The target was a bacterial thioredoxin family protein.

Target sequence: MLKIQVVGSGCPSCQKLEAVCREIVSENQMEAEIEKITDFHQFADLGILLTPGLLINGKVASMGKIPVKATIKSWLDAANQ

Starting nanobody, numbered sequentially along its chain: EVQLVESGGGLVQPGGSLTLSCAASGFTYTPSYLAWYRQAPGKKRELVAGISIDGRTAYMDSVKGRFTISRDNAKNSVYLQMNSLRAEDTAVYYCATVENFSEGGYNGGTPSILWGQGTLVTVSS

Computed backbone of the complex, before any changes:
Amino acid sequence: MLKIQVVGSGCPSCQKLEAVCREIVSENQMEAEIEKITDFHQFADLGILLTPGLLINGKVASMGKIPVKATIKSWLDAANQ
Amino acid sequence: EVQLVESGGGLVQPGGSLTLSCAASGFTYTPSYLAWYRQAPGKKRELVAGISIDGRTAYMDSVKGRFTISRDNAKNSVYLQMNSLRAEDTAVYYCATVENFSEGGYNGGTPSILWGQGTLVTVSS
């Protein structure tokens, strides 16, 4: 089961990143948990320096941007192996 | 050995301004992300502002419009311009970067934050 964490203070970019992740998971029928992390006190433990942050299975995949949907799907496919 | 060294902290009155600086040394490449965190007495560190190598920035809500993060890639330095300071901004400010980061999370290492020693900012009348 994939673990997807979207990190941010609830800004529009953070909401869009979460929505893109949910869309990919739904469209591809992936078994995944998607968690929003909005408590900025947790960001240091997660390794986030710039929001929005994306973690896949506990590893920081990106920060400070919304990656192209196809790129996120590629990362999720690789992590689902 | 890589190091982050902060400077510019001090005592300032409410409404005042300070500029924090952080020099990154020992890096064989330009850090992709640099940030300022702060830690008030008795509290956990909180992300204040971050900046990417291509100049994207983000700020915590309480400092937005008052603080400006910038970086000089040629000097591997990051700055925090703090204006309209409030007592609530009193904290030790830490410069930070991330080690072992790779887009997509493909590296086997766990990403971890490299911290500077901190610089104290006190906002008091």
């Amino acid at each position: 089961m994939l673990k997807i964490q979207v990190v941010g203070s609830g800004c529009p970019s953070c909401q869009k990143l979460e929505a893109v992740c949910r869309e990919i998971v739904s469209e591809n029928q992936m078994e995944a948990e998607i968690e929003k992390i909005t408590d900025f006190h947790q960001f240091a433990d997660l390794g986030i320096l710039l929001t929005p942050g994306l973690l896949i299975n506990g590893k920081v995949a990106s920060m400070g941007k919304i990656p192209v949907k196809a790129t996120i799907k590629s990362w999720l496919d690789a992590a689902n192996q | 050995e890589v190091q982050l060294v902060e400077s510019g902290g001090g005592l300032v009155q409410p409404g005042g301004s300070l500029t924090l600086s952080c020099a990154a040394s020992g890096f064989t490449y330009t850090p992709s992300y640099l940030a300022w965190y702060r830690q008030a007495p008795g509290k956990k560190r909180e992300l204040v502002a971050g900046i990417s190598i291509d100049g994207r920035t983000a700020y915590m809500d309480s400092v937005k419009g008052r603080f400006t993060i910038s970086r000089d890639n040629a000097k591997n330095s990051v700055y925090l311009q703090m204006n309209s300071l409030r007592a609530e901004d009193t904290a030790v400010y830490y410069c930070a970067t991330v080690e072992n980061f790779s887009e997509g999370g493909y590296n086997g290492g766990t990403p971890s934050i490299l911290w500077g020693q901190g610089t104290l900012v006190t906002v008091s009348s």

All structures and outcomes here were computed rather than measured, so real binding may differ.

## S102->M in CDR3

With S102->M in place, the binder plausibly bound about as well as its parent, the starting design, according to the prediction. Serine had only brushed the target's V60 and A61, and the longer methionine did no more. The swap was dropped.

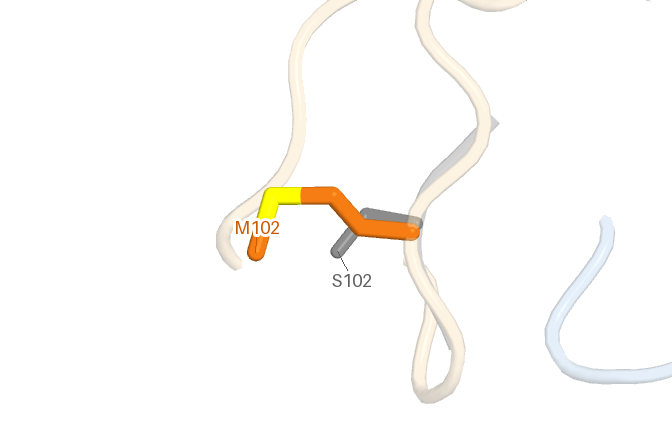
S102->M, with the old side chain in gray and the new in orange; target residues, blue in close-ups, are too distant to appear here. Dashes in these pictures mark polar contacts in a single prediction; the text follows the consensus of the predictions, so the two can differ.

## G104->A in CDR3

With G104->A in place, predicted binding stayed level. Glycine had formed a backbone-to-backbone hydrogen bond with the target's A61, whereas alanine merely grazed the target's W75. That bond seemed dispensable, but with nothing gained, G104 stayed.

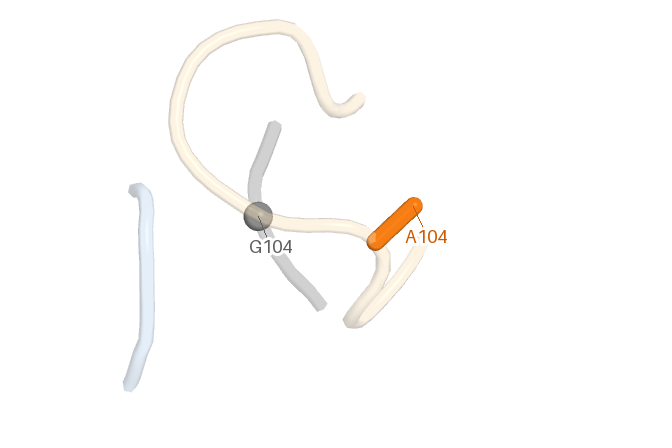
G104->A, with the old binder laid onto the new pose and no target residue near enough to draw.

## Y33->M in CDR1

The Y33->M mutant's modelled affinity probably matched the parent's. Methionine kept tyrosine's packing against the target's hydrophobic L49, L50 and M63, but gave up the hydrogen bond to the M63 backbone. The binder's A58 also slipped off L50. Covering this patch apparently mattered more than the bond, and the parent was kept.

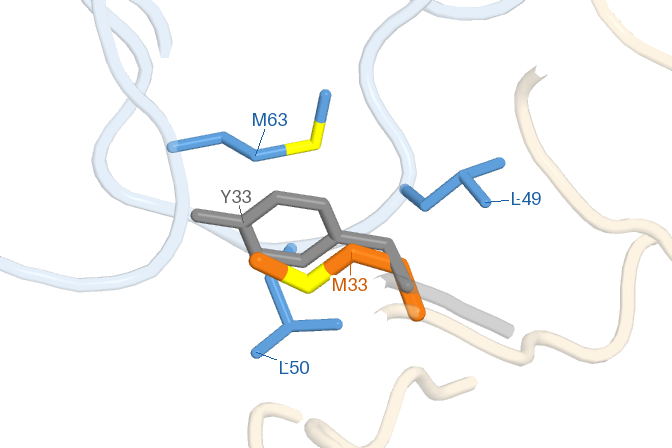
Y33->M beside the target's L49, L50 and M63.

## N107->D in CDR3

Following N107->D, the complex showed essentially unchanged computed binding. Asparagine had lightly touched the target's K59. A negative charge might have paired with that lysine, but aspartate made no lasting target contact and was not adopted.

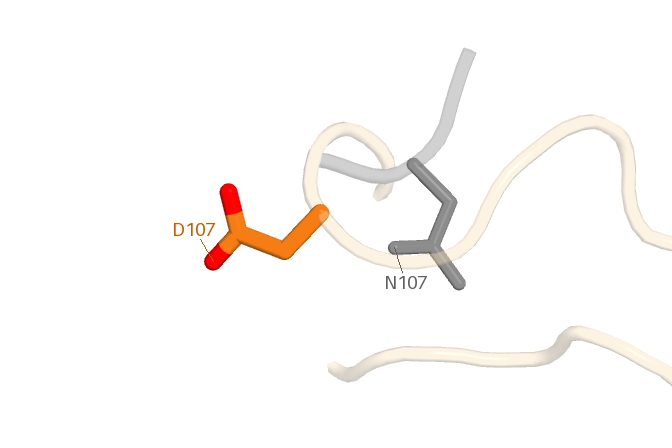
N107->D, with no target residue close enough to show.

## G104->V in CDR3

Next to the parent, the G104->V mutant was predicted to bind about equally well. Valine traded the backbone bond to the target's A61 for glancing contact with A61 and W75. In the binder's framework, K44 gained a backbone hydrogen bond to the target's H41 and E46 settled against the same residue, while the binder's A58 left the target's L50. These shifts may have cancelled out, and glycine remained.

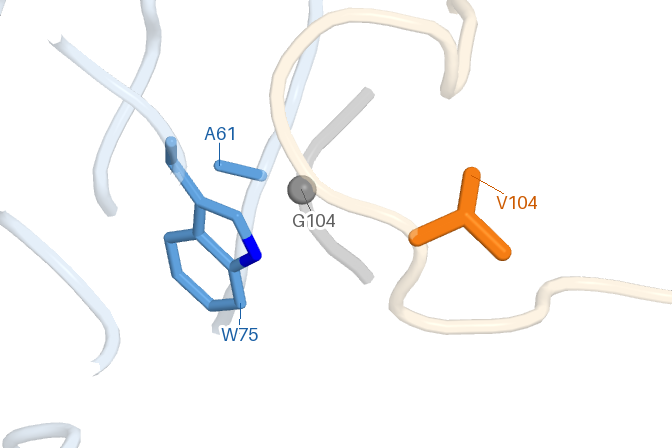
G104->V near the target's A61 and W75.

## A58->D in CDR2

For A58->D, the model returned roughly unaltered binding. Aspartate preserved alanine's contact with the target's L50 and added hydrogen bonds to the backbone and side chain of T51. Meanwhile, the binder's E46 lost its packing against the target's F40, possibly offsetting the gain. The starting design remained the parent.

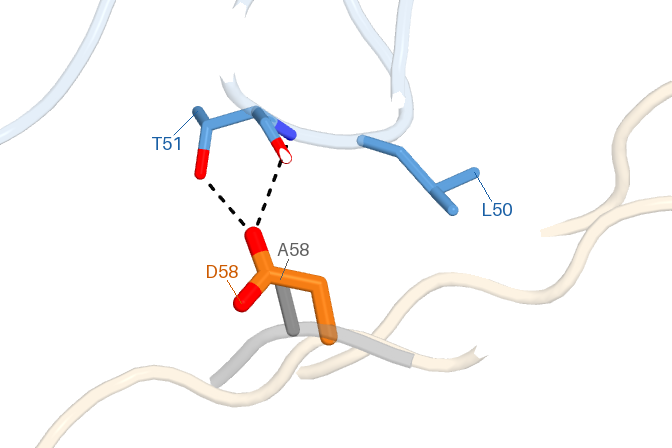
A58->D beside the target's L50 and T51.

## P111->N in CDR3

With P111->N in place, the binder plausibly held the target better, going by the prediction. Proline had made no consistent contact. Asparagine hydrogen-bonded to the backbone of the target's G58 and V60 and rested against K59 and V60, although the binder's F101 lost touch with the target's A61.

Proline cannot donate a hydrogen bond, while asparagine's amide can both donate and accept, which likely suited the exposed backbone at the start of this target strand. The mutant became the parent.

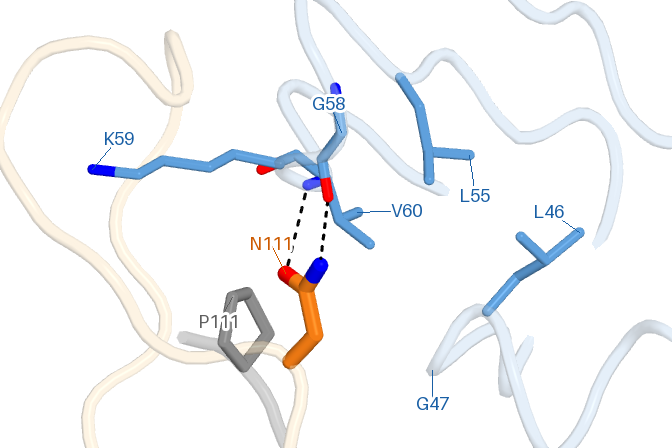
P111->N among the target's L46, G47, L55, G58, K59 and V60.

## Y33->H in CDR1

The Y33->H mutant's computed affinity probably rose above the parent's. Histidine still lay against the target's L49, L50 and M63, without tyrosine's hydrogen bond, and the binder's F101 regained the target's A61.

Methionine had covered the same patch without benefit in the earlier parent, so a compact ring may simply have fitted better, though the contacts left the reason open. H33 was carried forward with N111.

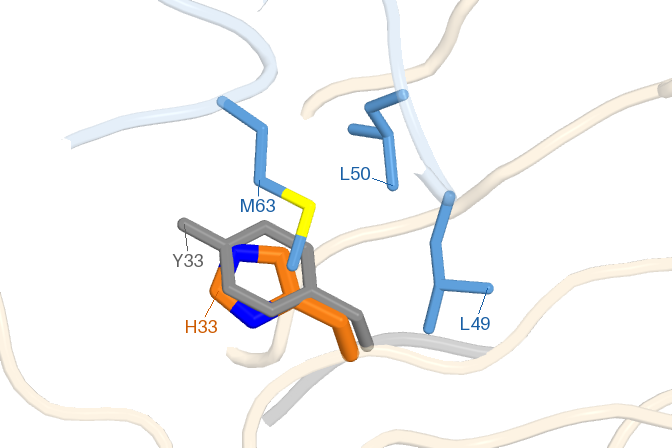
Y33->H against the target's L49, L50 and M63.

## Y106->W in CDR3

Following Y106->W, the complex showed severely impaired predicted binding. Tyrosine had leaned on W75 and A78 in a target helix. With tryptophan, the binder could not be placed reliably, so there were no new contacts to interpret. The larger ring system may not have fitted, and Y106 was retained.

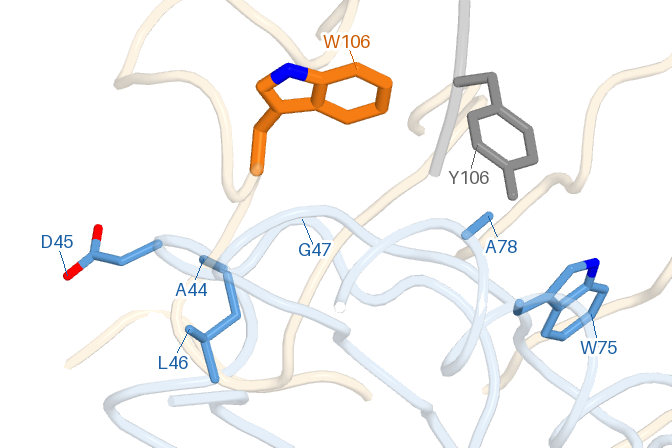
The Y106->W mutant laid onto the parent's pose, with the target's A44, D45, L46, G47, W75 and A78.

## G105->A in CDR3

Compared with the parent, the G105->A mutant was expected to bind much the same. Glycine had skimmed the target's K59, V60 and A61, while alanine skimmed W75 and A79 instead, and the binder's F101 came off A61. One set of marginal contacts replaced another, and the swap was set aside.

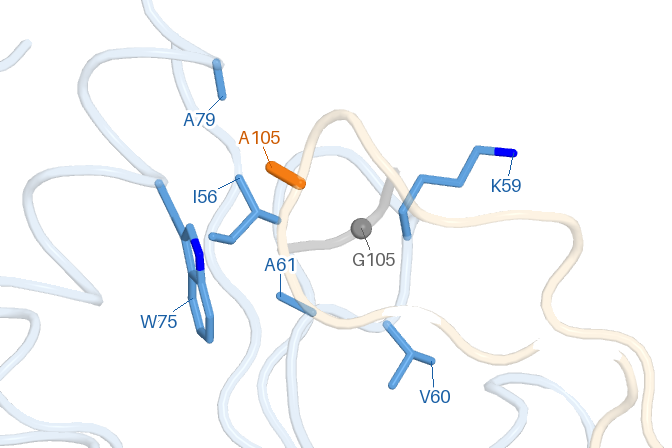
G105->A near the target's I56, K59, V60, A61, W75 and A79.

## A58->D alongside H33 and N111

For A58->D, now made in the Y33->H/P111->N parent, the model returned improved binding. Here alanine had only a faint contact with the target's T51. Aspartate packed against L50 and T51 and again hydrogen-bonded to the threonine's backbone and side chain, a natural role for a short carboxylate.

The same swap had been neutral earlier. In this parent, alanine no longer packed against L50, so aspartate perhaps had more to add, and no contact was lost elsewhere. D58 joined the parent.

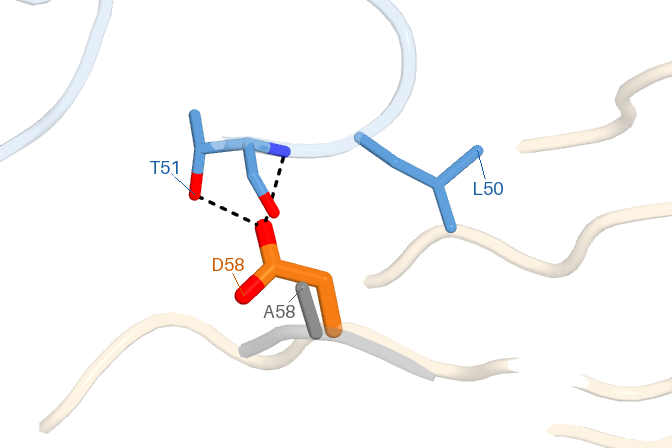
A58->D with the target's L50 and T51.

## G50->P in CDR2

With G50->P in place, the prediction was that the binder plausibly bound far worse. Glycine had sat just within reach of the target's L49 and L50, and the mutant yielded no trustworthy arrangement of the complex. Proline adds bulk, restricts the backbone and removes an amide hydrogen, any of which could have disturbed the binding face. The swap was discarded.

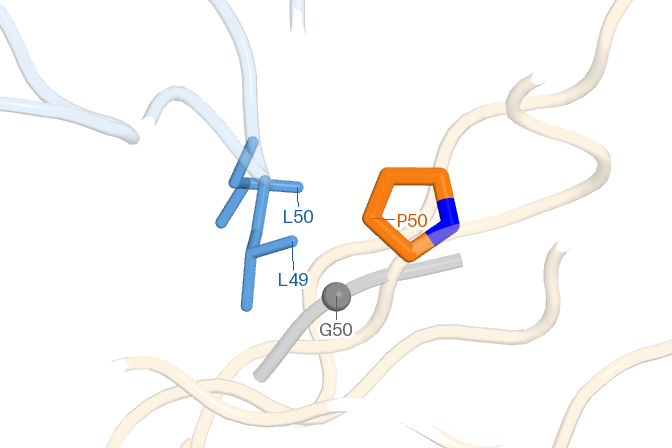
The binder's G50->P beside the target's L49 and L50.

## N111->V in CDR3

With N111->V in place, modelled binding fell. Valine still packed against the target's V60, but its nonpolar side chain could not reproduce asparagine's hydrogen bonds to the G58 and V60 backbone. A new contact between the binder's V98 and the target's M63 did not compensate. This suggested that polar bonding was the main asset of N111, which stayed.

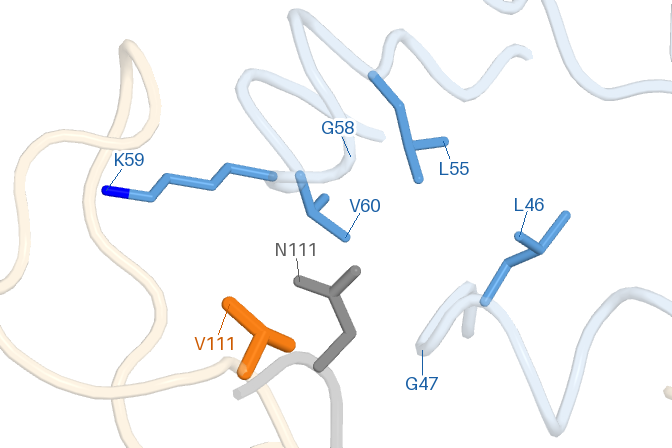
N111->V among the target's L46, G47, L55, G58, K59 and V60.

## V98->D in CDR3

The V98->D mutant's predicted affinity probably exceeded the parent's. Both side chains packed against the target's L49, and a charge beside leucine offers no obvious advantage. The visible gain lay elsewhere: the binder's N111 added a hydrogen bond to the backbone of the target's L46. Aspartate may therefore have acted indirectly, by adjusting how CDR3 sat. D98 was carried forward.

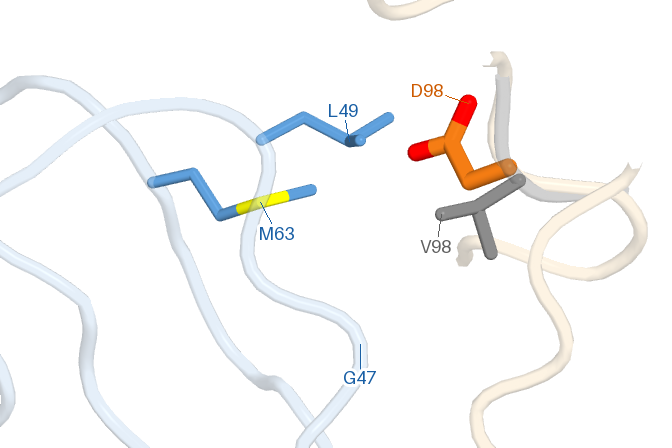
V98->D near the target's G47, L49 and M63.

## E103->D in CDR3

Following E103->D, the complex showed much weaker computed binding. Glutamate had formed a salt bridge with the target's K65 and lain against W75. Aspartate lost both and only grazed the target's A61. The binder's F101 also left the target's S62, and N111 lost its bond to L46, although D98 gained contact with M63.

Aspartate has the same charge but is one carbon shorter, so reach appeared to be essential. E103 was kept.

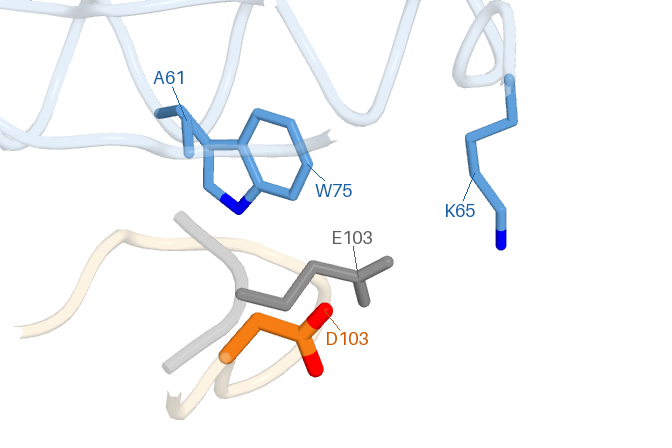
E103->D with the target's A61, K65 and W75.

## G105->W in CDR3

Next to the parent, the G105->W mutant bound about equally well in the model. Where glycine had hardly engaged, tryptophan spread across the target's I56, N57, K59, W75, A78 and A79. The binder's S102 and G104 gained backbone hydrogen bonds to K59, and its Y106 packed against that lysine too.

However, the binder's F101 pulled away from the target's V60, A61 and S62. The loop seemingly exchanged one grip for another, and the parent stood.

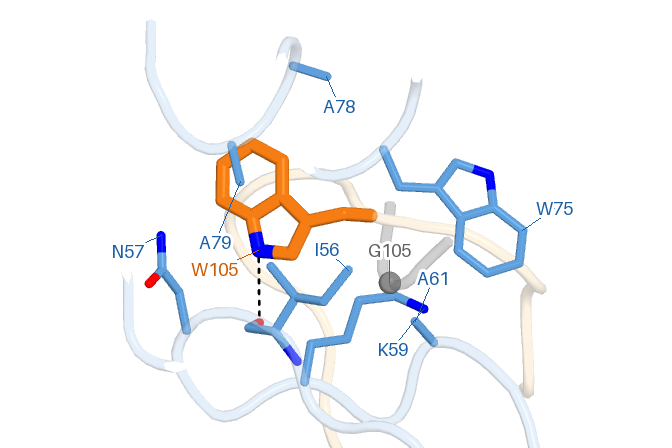
G105->W among the target's I56, N57, K59, A61, W75, A78 and A79.

## E103->I in CDR3

For E103->I, the model returned greatly impaired binding. Isoleucine found no stable target contact, forfeiting the salt bridge to the target's K65 and the packing against W75. The binder's G104 also lost its backbone bond to the target's A61. Together with the aspartate result, this implied a need for both charge and length, and E103 remained.

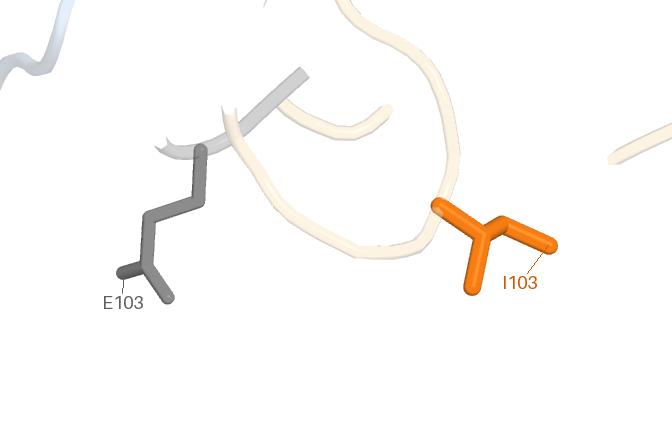
E103->I, with the old binder laid onto the new pose and no target residue within drawing range.

## T57->V in CDR2

With T57->V in place, the binder plausibly bound the same, as modelled. Threonine and the similarly shaped valine each just brushed the target's L50, so the hydroxyl seemed to contribute little. The swap was not kept.

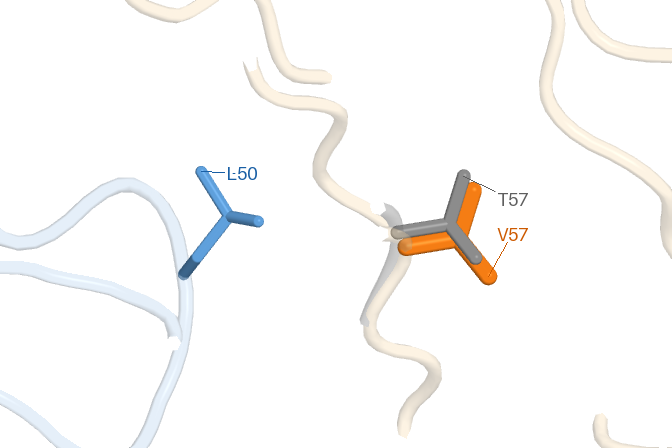
T57->V near the target's L50.

## The resulting design

The best design carried Y33->H/A58->D/V98->D/P111->N. It was predicted to bind far better than the start, with a confidently modelled interface.

Final sequence: EVQLVESGGGLVQPGGSLTLSCAASGFTYTPSHLAWYRQAPGKKRELVAGISIDGRTDYMDSVKGRFTISRDNAKNSVYLQMNSLRAEDTAVYYCATDENFSEGGYNGGTNSILWGQGTLVTVSS

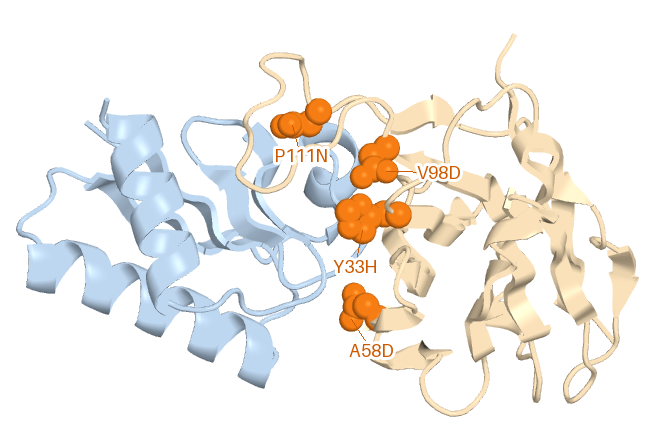
The final complex, with the target in pale blue, the binder in pale orange and the side chains from Y33->H/A58->D/V98->D/P111->N as orange spheres.

## What this target wants

The predictions favored a binder that covered the target's hydrophobic L49, L50 and M63. Histidine did best at binder position 33, with A35, L47, D98 and I113 also gathered around L49. Among the binder's aromatic residues, F101 lay along the target strand from V60 to M63, Y106 met the helix at W75 and A78, and framework Y37 and W115 rested on A44. Of these last residues, only Y106 was tested.

Around that core, the predictions favored well-placed polar side chains on the binder: glutamate at 103 to reach the target's K65, asparagine at 111 to bond with the target backbone at L46, G58 and V60, and aspartate at 58 to engage the target's T51. D58 helped only once H33 and N111 were present, and the benefit of D98 seemed indirect.

The swaps to avoid were a shorter or nonpolar residue at 103, valine at 111, tryptophan at 106 and proline at 50. Those tried at binder positions 57, 102, 104, 105 and 107 made little predicted difference, even when a large side chain brought many new contacts.